User: The target is a STAS domain-containing protein from Actinomycetes.

Target sequence: MDLSISRKDVLDGTTVVSARGEVDMYTAPMLRDALNEAIDSGARRLVLDLGGVPFMDSVGLGVLVGRHKQLETVGGGLQLVAVSEPLMRVMRITGLKTVFVFHSTVDEALARLTAPQLDGAVSGAAG

Starting minibinder: PESEKERMLLALEIVELLVKEGLLNKEQLEEVFKETEKEFGGNPEFKEIKRKYEEMIEEFDKRQ

Here is the predicted structure of the unmutated complex.
């Protein structure tokens, strides 16, 4: 198995999804299905831990875009954690750096989502 | 991963998707264009790709 995914529902409406392995045309459906399942279970905010993901192709990036847009319609969104520098370079040149909120750790992402506006980042949480 | 050209085409594909889905405004697109030029500007193959970014920016200018 070249992609493994785990899930943890941490708060009402917030789910952490952790991926390990490469995301490409063969594995991207697994990631899409895991994110869809979380959304179908009521998640409005997804924290996707990419610390175990060294590579993502356009199919994988498209999965992220689609899920993020879906979540924005209900006032939520997709936040990314632990994106490696090579993958962050991809995020910059694809424009995804301006679309997603990025954190170094899951705990940072959860602190921002669960706190009533620690620093005024309302737009990040709302979309 | 493959050639630098494939990386350029991947980036363009995603940028086009973001514009189509309304996830980039003009200013964000211009910022992304600067990033891609910084990354690929020394590659002669980028000339063709650069034109596609310029066309997308022009389409924003045509919107009222």
């Amino acid at each position: 198995m070249d992609l493994s995914i785990s899930r943890k529902d941490v708060l009402d409406g917030t789910t952490v999804v952790s991926a390990r392995g490469e995301v490409d045309m063969y594995t991207a459906p697994m990631l899409r299905d895991a994110l869809n399942e979380a959304i179908d279970s009521g998640a409005r905010r997804l924290v996707l831990d990419l610390g175990g993901v060294p590579f993502m192709d356009s199919v994988g990036l498209g999965v992220l875009v689609g899920r993020h847009k879906q979540l924005e319609t209900v006032g939520g969104g997709l936040q990314l954690v632990a994106v490696s520098e090579p993958l962050m370079r991809v995020m910059r040149i694809t424009g995804l750096k301006t679309v997603f909120v990025f954190h170094s750790t899951v705990d940072e992402a959860l602190a921002r989502l669960t706190a009533p506006q620690l620093d005024g980042a309302v737009s990040g949480a709302a979309g | 991963p493959e050639s630098e050209k494939e990386r350029m085409l991947l980036a363009l594909e995603i940028v086009e998707l973001l514009v189509k889905e309304g996830l980039l405004n003009k200013e964000q697109l211009e910022e992304v264009f600067k990033e891609t030029e910084k990354e690929f500007g020394g590659n002669p193959e980028f000339k063709e790709i650069k034109r596609k970014y310029e066309e997308m920016i022009e389409e924003f200018d045509k919107r009222q």

Reply: All structures and binding effects discussed here are computed predictions, not experimental measurements.

User: The first step edits the binder with L17P, L23V and L24G. What happens?

Reply: The step is predicted to diminish binding sharply, so the starting design remains the incumbent. Binder L17, in helix 1, rests against target V65, while loop residues L23 and L24 graze the area around target V99. The variant cannot be placed reliably on the target. Proline may disrupt the helix and glycine loosen the loop, but their effects cannot be separated.

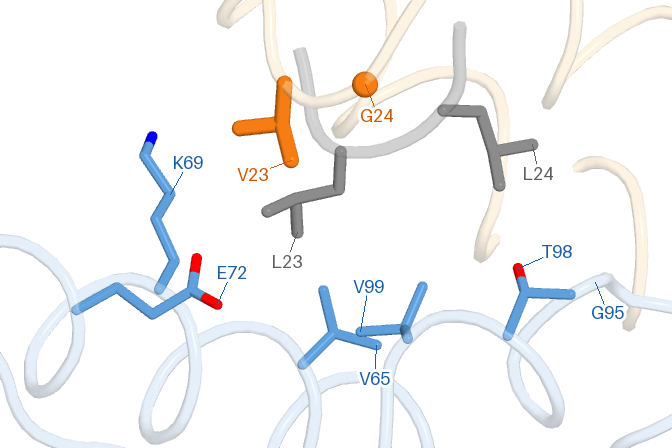
L23V and L24G near target V65, T98 and V99, with old side chains gray, new ones orange and target residues blue. Only one of the repeated predictions is pictured each time, with dashes for its possible hydrogen bonds; the description keeps to bonds found in a majority of the models.

User: What about R7K, L18Y and L24Y?

Reply: The predicted effect is strongly negative, with no dependable binding mode. Binder R7 has no lasting target contact, but L18 nestles among target V65, G95, L96 and V99. A bulky tyrosine with a polar tip may fit that hydrophobic patch poorly, especially with another added at position 24.

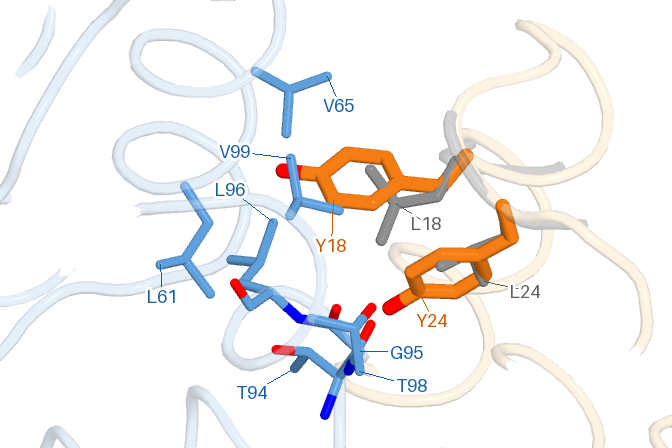
L18Y and L24Y near target V65, G95, L96 and V99, with the variant overlaid on the earlier design's pose.

User: And I14L, V15Q and V32E?

Reply: These are predicted to diminish binding greatly. In the incumbent, I14 fits against target S58, L61, T94 and L96, V15 meets T94, and V32 in helix 2 covers G95. The variant's placement is uncertain. Reshaping one nonpolar contact while making the others polar or charged plausibly spoils the fit.

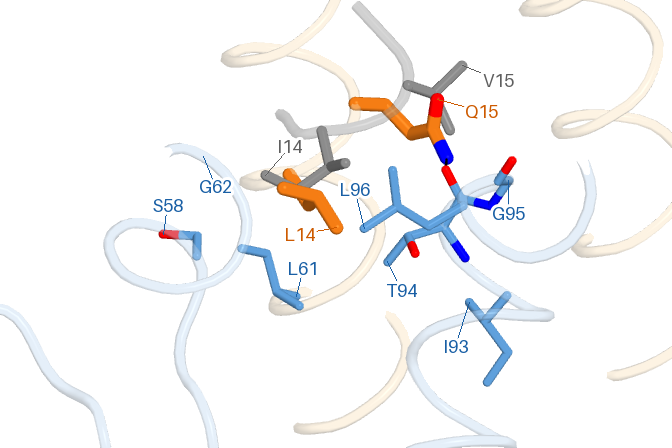
I14L and V15Q beside target S58, L61, T94 and L96.

User: How do A11W, E13F and L23M fare?

Reply: The predicted effect is negative, by a wide margin. Binder W11 keeps alanine's contacts with target I93 and T94 and adds V90, and M23 settles against V65 and V99. However, F13 loses glutamate's hydrogen bond to target S58. In helix 2, V32 shifts from target G95 to T94, E39 leaves R89, and F40 leaves I93, suggesting that the added bulk displaces this helix.

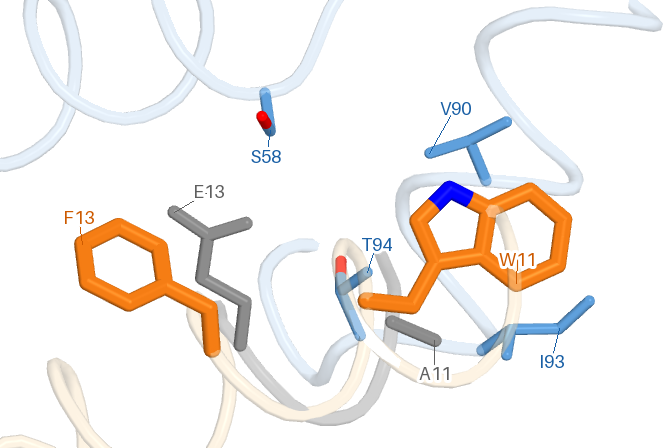
A11W and E13F with target S58, V90, I93 and T94.

User: What do V15A, L17V and E35A do?

Reply: They are predicted to diminish binding substantially. Binder A15 now only brushes target T94, and V17 loses V65. Position 35, in helix 2, stays in marginal contact with target R92 and I93. Elsewhere, binder L10 gains target L61, but E21 loses its backbone hydrogen bond to K69. The shorter helix 1 side chains probably leave gaps.

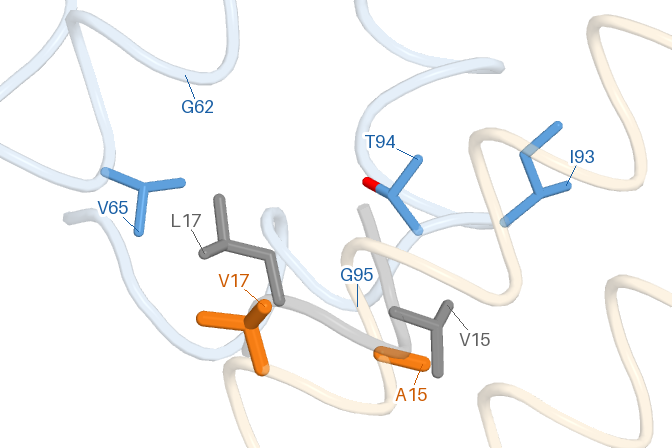
V15A and L17V opposite target V65 and T94.

User: Next are L10M, E13D and V32I.

Reply: Their predicted effect is negative. Binder L10, in helix 1, touches target D57 and S58, whereas M10 keeps only S58. D13 loses the hydrogen bond to S58, perhaps because aspartate is too short. I32 still covers target G95, while binder E21 stops leaning against K69.

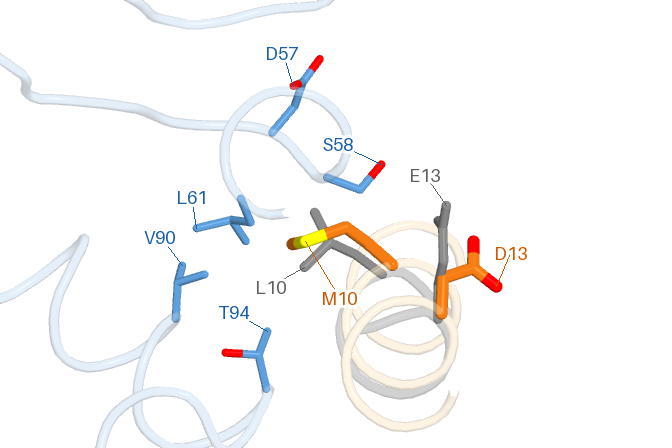
L10M and E13D near target D57 and S58.

User: What about L10A, L23A and E39F?

Reply: A large negative effect is predicted, and the model finds no convincing complex. The alanines trim side chains that touch target D57 and S58 and skim V65, E72 and V99. In helix 2, F39 removes a negative charge beside target R89 and I93. Any of these could contribute.

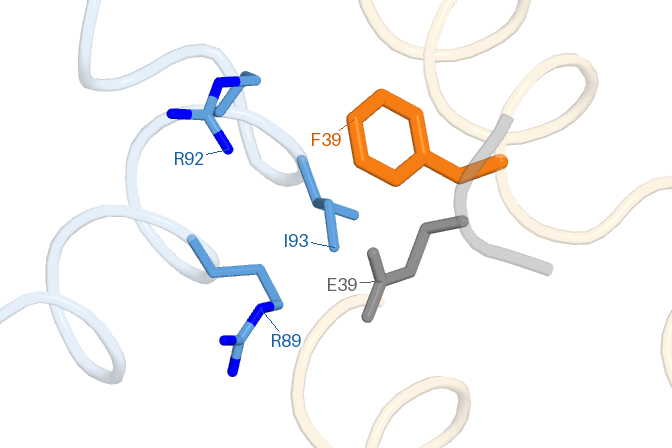
E39F beside target R89, R92 and I93.

User: And L10M with E21D and E39Y?

Reply: This combination is predicted to diminish binding. Binder M10 trades target D57 for V90 and T94 while keeping S58, and Y39 preserves the contacts with R89 and I93. In helix 1, D21 retains the salt bridge to target K69 but loses the backbone hydrogen bond, which may outweigh methionine's added reach.

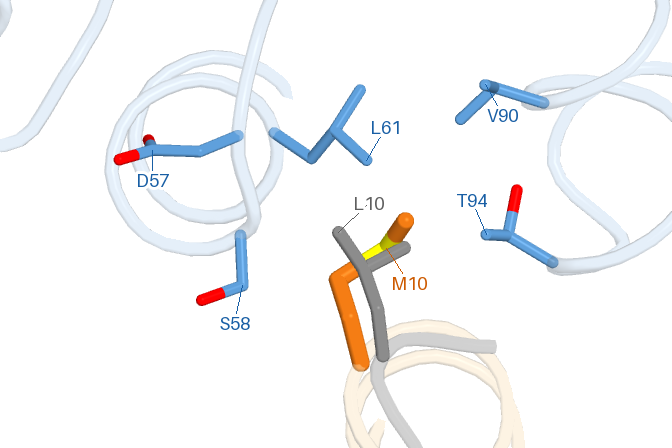
L10M among target D57, S58, V90 and T94.

User: How about R7Y, L24A and F40I?

Reply: The predicted effect is heavily negative, leaving no trustworthy pose. Binder R7 has no stable target contact, L24 lightly touches target G95, T98 and V99, and F40 lies against I93. Shrinking L24 and F40 could weaken the binder's own core as well as its interface.

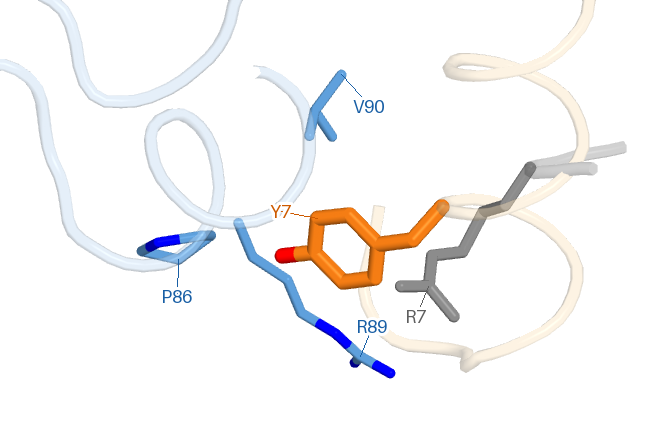
R7Y near target P86, R89 and V90.

User: What follows from E4P, L23Y and Q28E?

Reply: The step is predicted to diminish binding. Binder position 4 stays off the interface. Y23 improves on leucine's glancing contacts, meeting target H68 and V99 and hydrogen bonding to E72. But E28, in helix 2, largely withdraws from target T98, and binder E21 loses its backbone hydrogen bond to K69. Those losses, or proline in helix 1, may offset the gains.

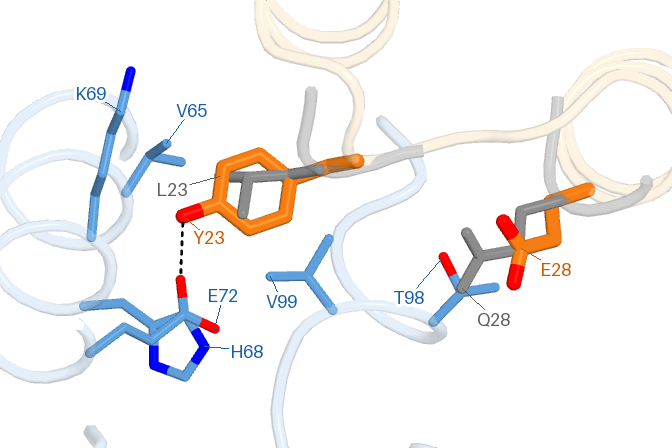
L23Y and Q28E with target H68, E72, T98 and V99.

User: And V15Y, L17I and E21A?

Reply: They are predicted to diminish binding severely, and the variant has no well-defined position on the target. Tyrosine may crowd target T94, isoleucine changes the shape facing V65, and alanine cannot form glutamate's salt bridge with K69.

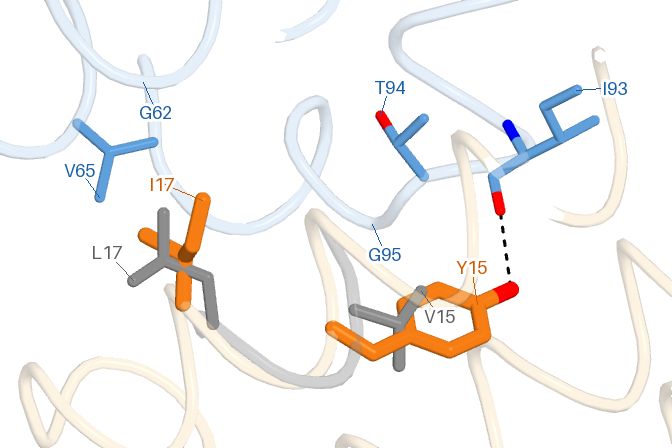
V15Y and L17I facing target V65 and T94.

User: What about V15L, E21Q and E35D?

Reply: Here too the predicted effect is strongly negative. Binder L15 only skims target T94 and G95, where valine sits snugly against T94. Q21 gives up the salt bridge but keeps its other contacts with target K69, and D35 loses the faint touch on R92 and I93. These modest changes do not clearly explain so large a drop.

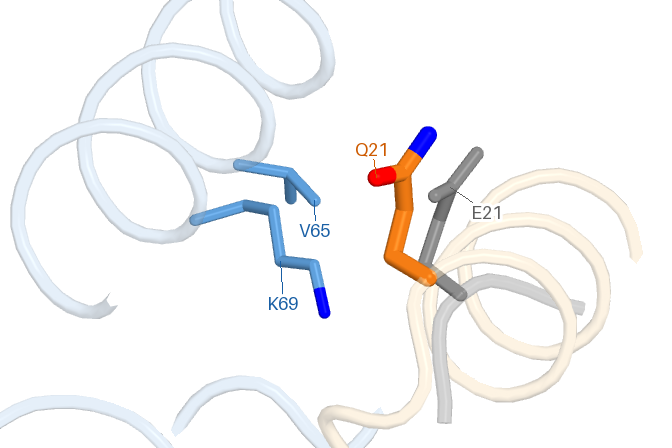
E21Q beside target V65 and K69.

User: How do L10V, L18R and E39D turn out?

Reply: They are predicted to diminish binding drastically, with no credible docking. Binder R18 would bring a charge into the hydrophobic patch at target V65, L96 and V99, making it the likeliest cause. V10 and D39 also shorten the side chains facing target S58 and I93, respectively.

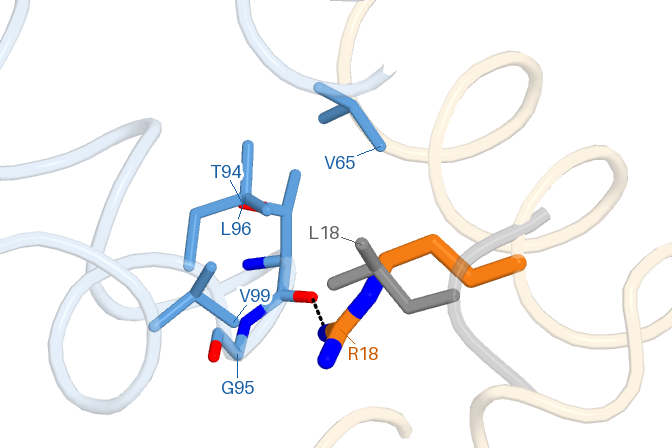
L18R against target V65, G95, L96 and V99.

User: What do E21Q, T36N and E39L give?

Reply: This step is predicted to boost binding, and the variant becomes the incumbent with all three edits. In helix 2, N36 replaces threonine's side-on contact with target I93 with a hydrogen bond to its backbone. L39 leaves target R89 and only grazes I93, while Q21 keeps just the backbone hydrogen bond to K69. The new bond from asparagine's amide is a plausible source of the gain, though it is not tested alone. The salt bridge appears dispensable here.

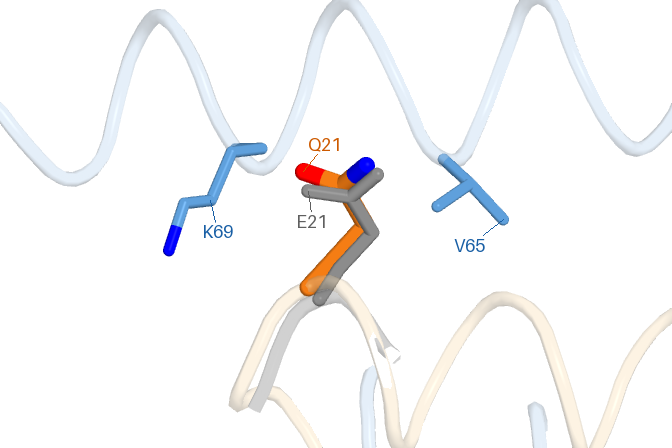
E21Q with target V65 and K69.

User: On that incumbent, what about E2P, L10M and K26V?

Reply: The predicted effect is neutral, so the incumbent stays. Binder L10 now touches only target S58, and M10 adds V90 and T94. Positions 2, in a loop, and 26, in helix 2, have no lasting target contact before or after. The extra contacts bring no net gain in this company.

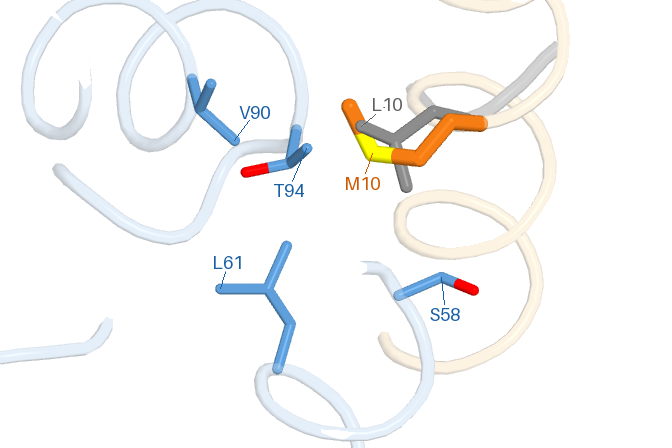
L10M near target S58, L61, V90 and T94.

User: And L10M with V32T and K38R?

Reply: The predicted effect is positive, and all three edits pass into the new incumbent. Binder M10 again extends from target S58 to V90 and T94. T32 covers G95 as valine does, and R38, in helix 2, stays clear of the target like the lysine it replaces. Binder Q28 gains a hydrogen bond to the backbone of target T98, and N36 now also presses against I93. Helix 2 may be better seated, but no single edit can take the credit.

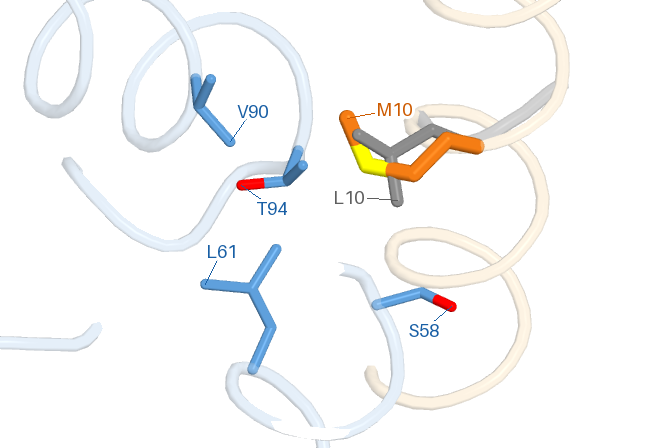
L10M alongside target S58, L61, V90 and T94.

User: What happens with A11V, Q21E and L23W?

Reply: They are predicted to diminish binding markedly, and no reliable complex emerges. In the incumbent, A11 sits close to target I93 and T94, Q21 has its backbone hydrogen bond to K69, and L23 lies against H68 and K69. Valine and tryptophan may overcrowd their sites. Glutamate at 21 is tolerated in the starting design, so it is a less likely cause.

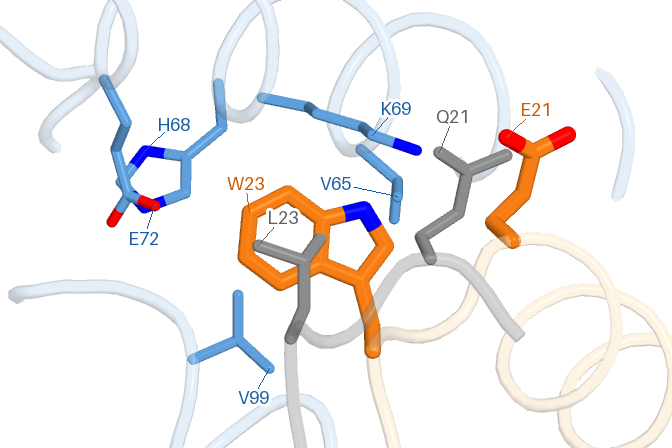
L23W and Q21E near target V65, H68, K69 and E72.

User: Which design is best overall, and what does this target want?

Reply: The best design carries L10M, E21Q, V32T, T36N, K38R and E39L. It is predicted to bind far better than the start, with a confidently modelled interface.

Final sequence: PESEKERMLMALEIVELLVKQGLLNKEQLEETFKENERLFGGNPEFKEIKRKYEEMIEEFDKRQ

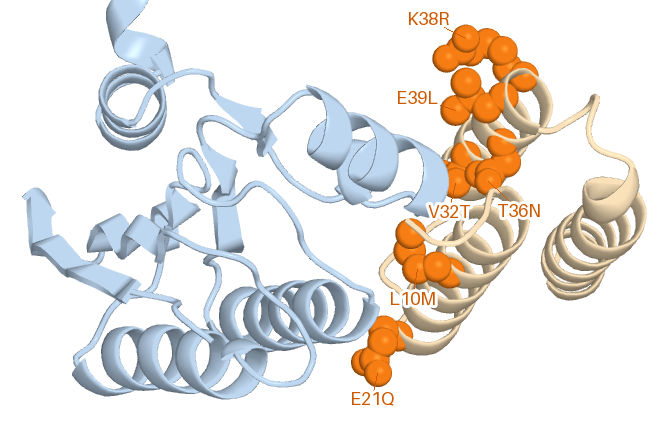
The whole final complex, with the target pale blue, the binder pale orange and side chains that differ from the start as orange spheres.

Because the edits come in groups, preferences at single positions are inferences. On binder helix 1, the predictions favor a closely fitted nonpolar face: small A11 against target I93 and T94, I14 against L61 and L96, V15 against T94, L17 against V65, and L18 in the patch of V65, L96 and V99. Flexible M10 can reach target V90 and T94, though its benefit depends on the accompanying edits. Neutral Q21 and loop residue L23 suit the edge at target K69.

On binder helix 2, the predictions favor amides at 28 and 36 that hydrogen bond to the backbone of target T98 and I93, a compact threonine at 32 over G95, and F40 against I93.

They disfavor combinations that enlarge binder A11, put bulk or charge at L18, replace V15, L17 or L24, remove E13, or introduce proline into helix 1. Extra contacts alone are not enough: the designs they favor keep the hydrophobic face intact and add hydrogen bonds to the target's backbone beside it.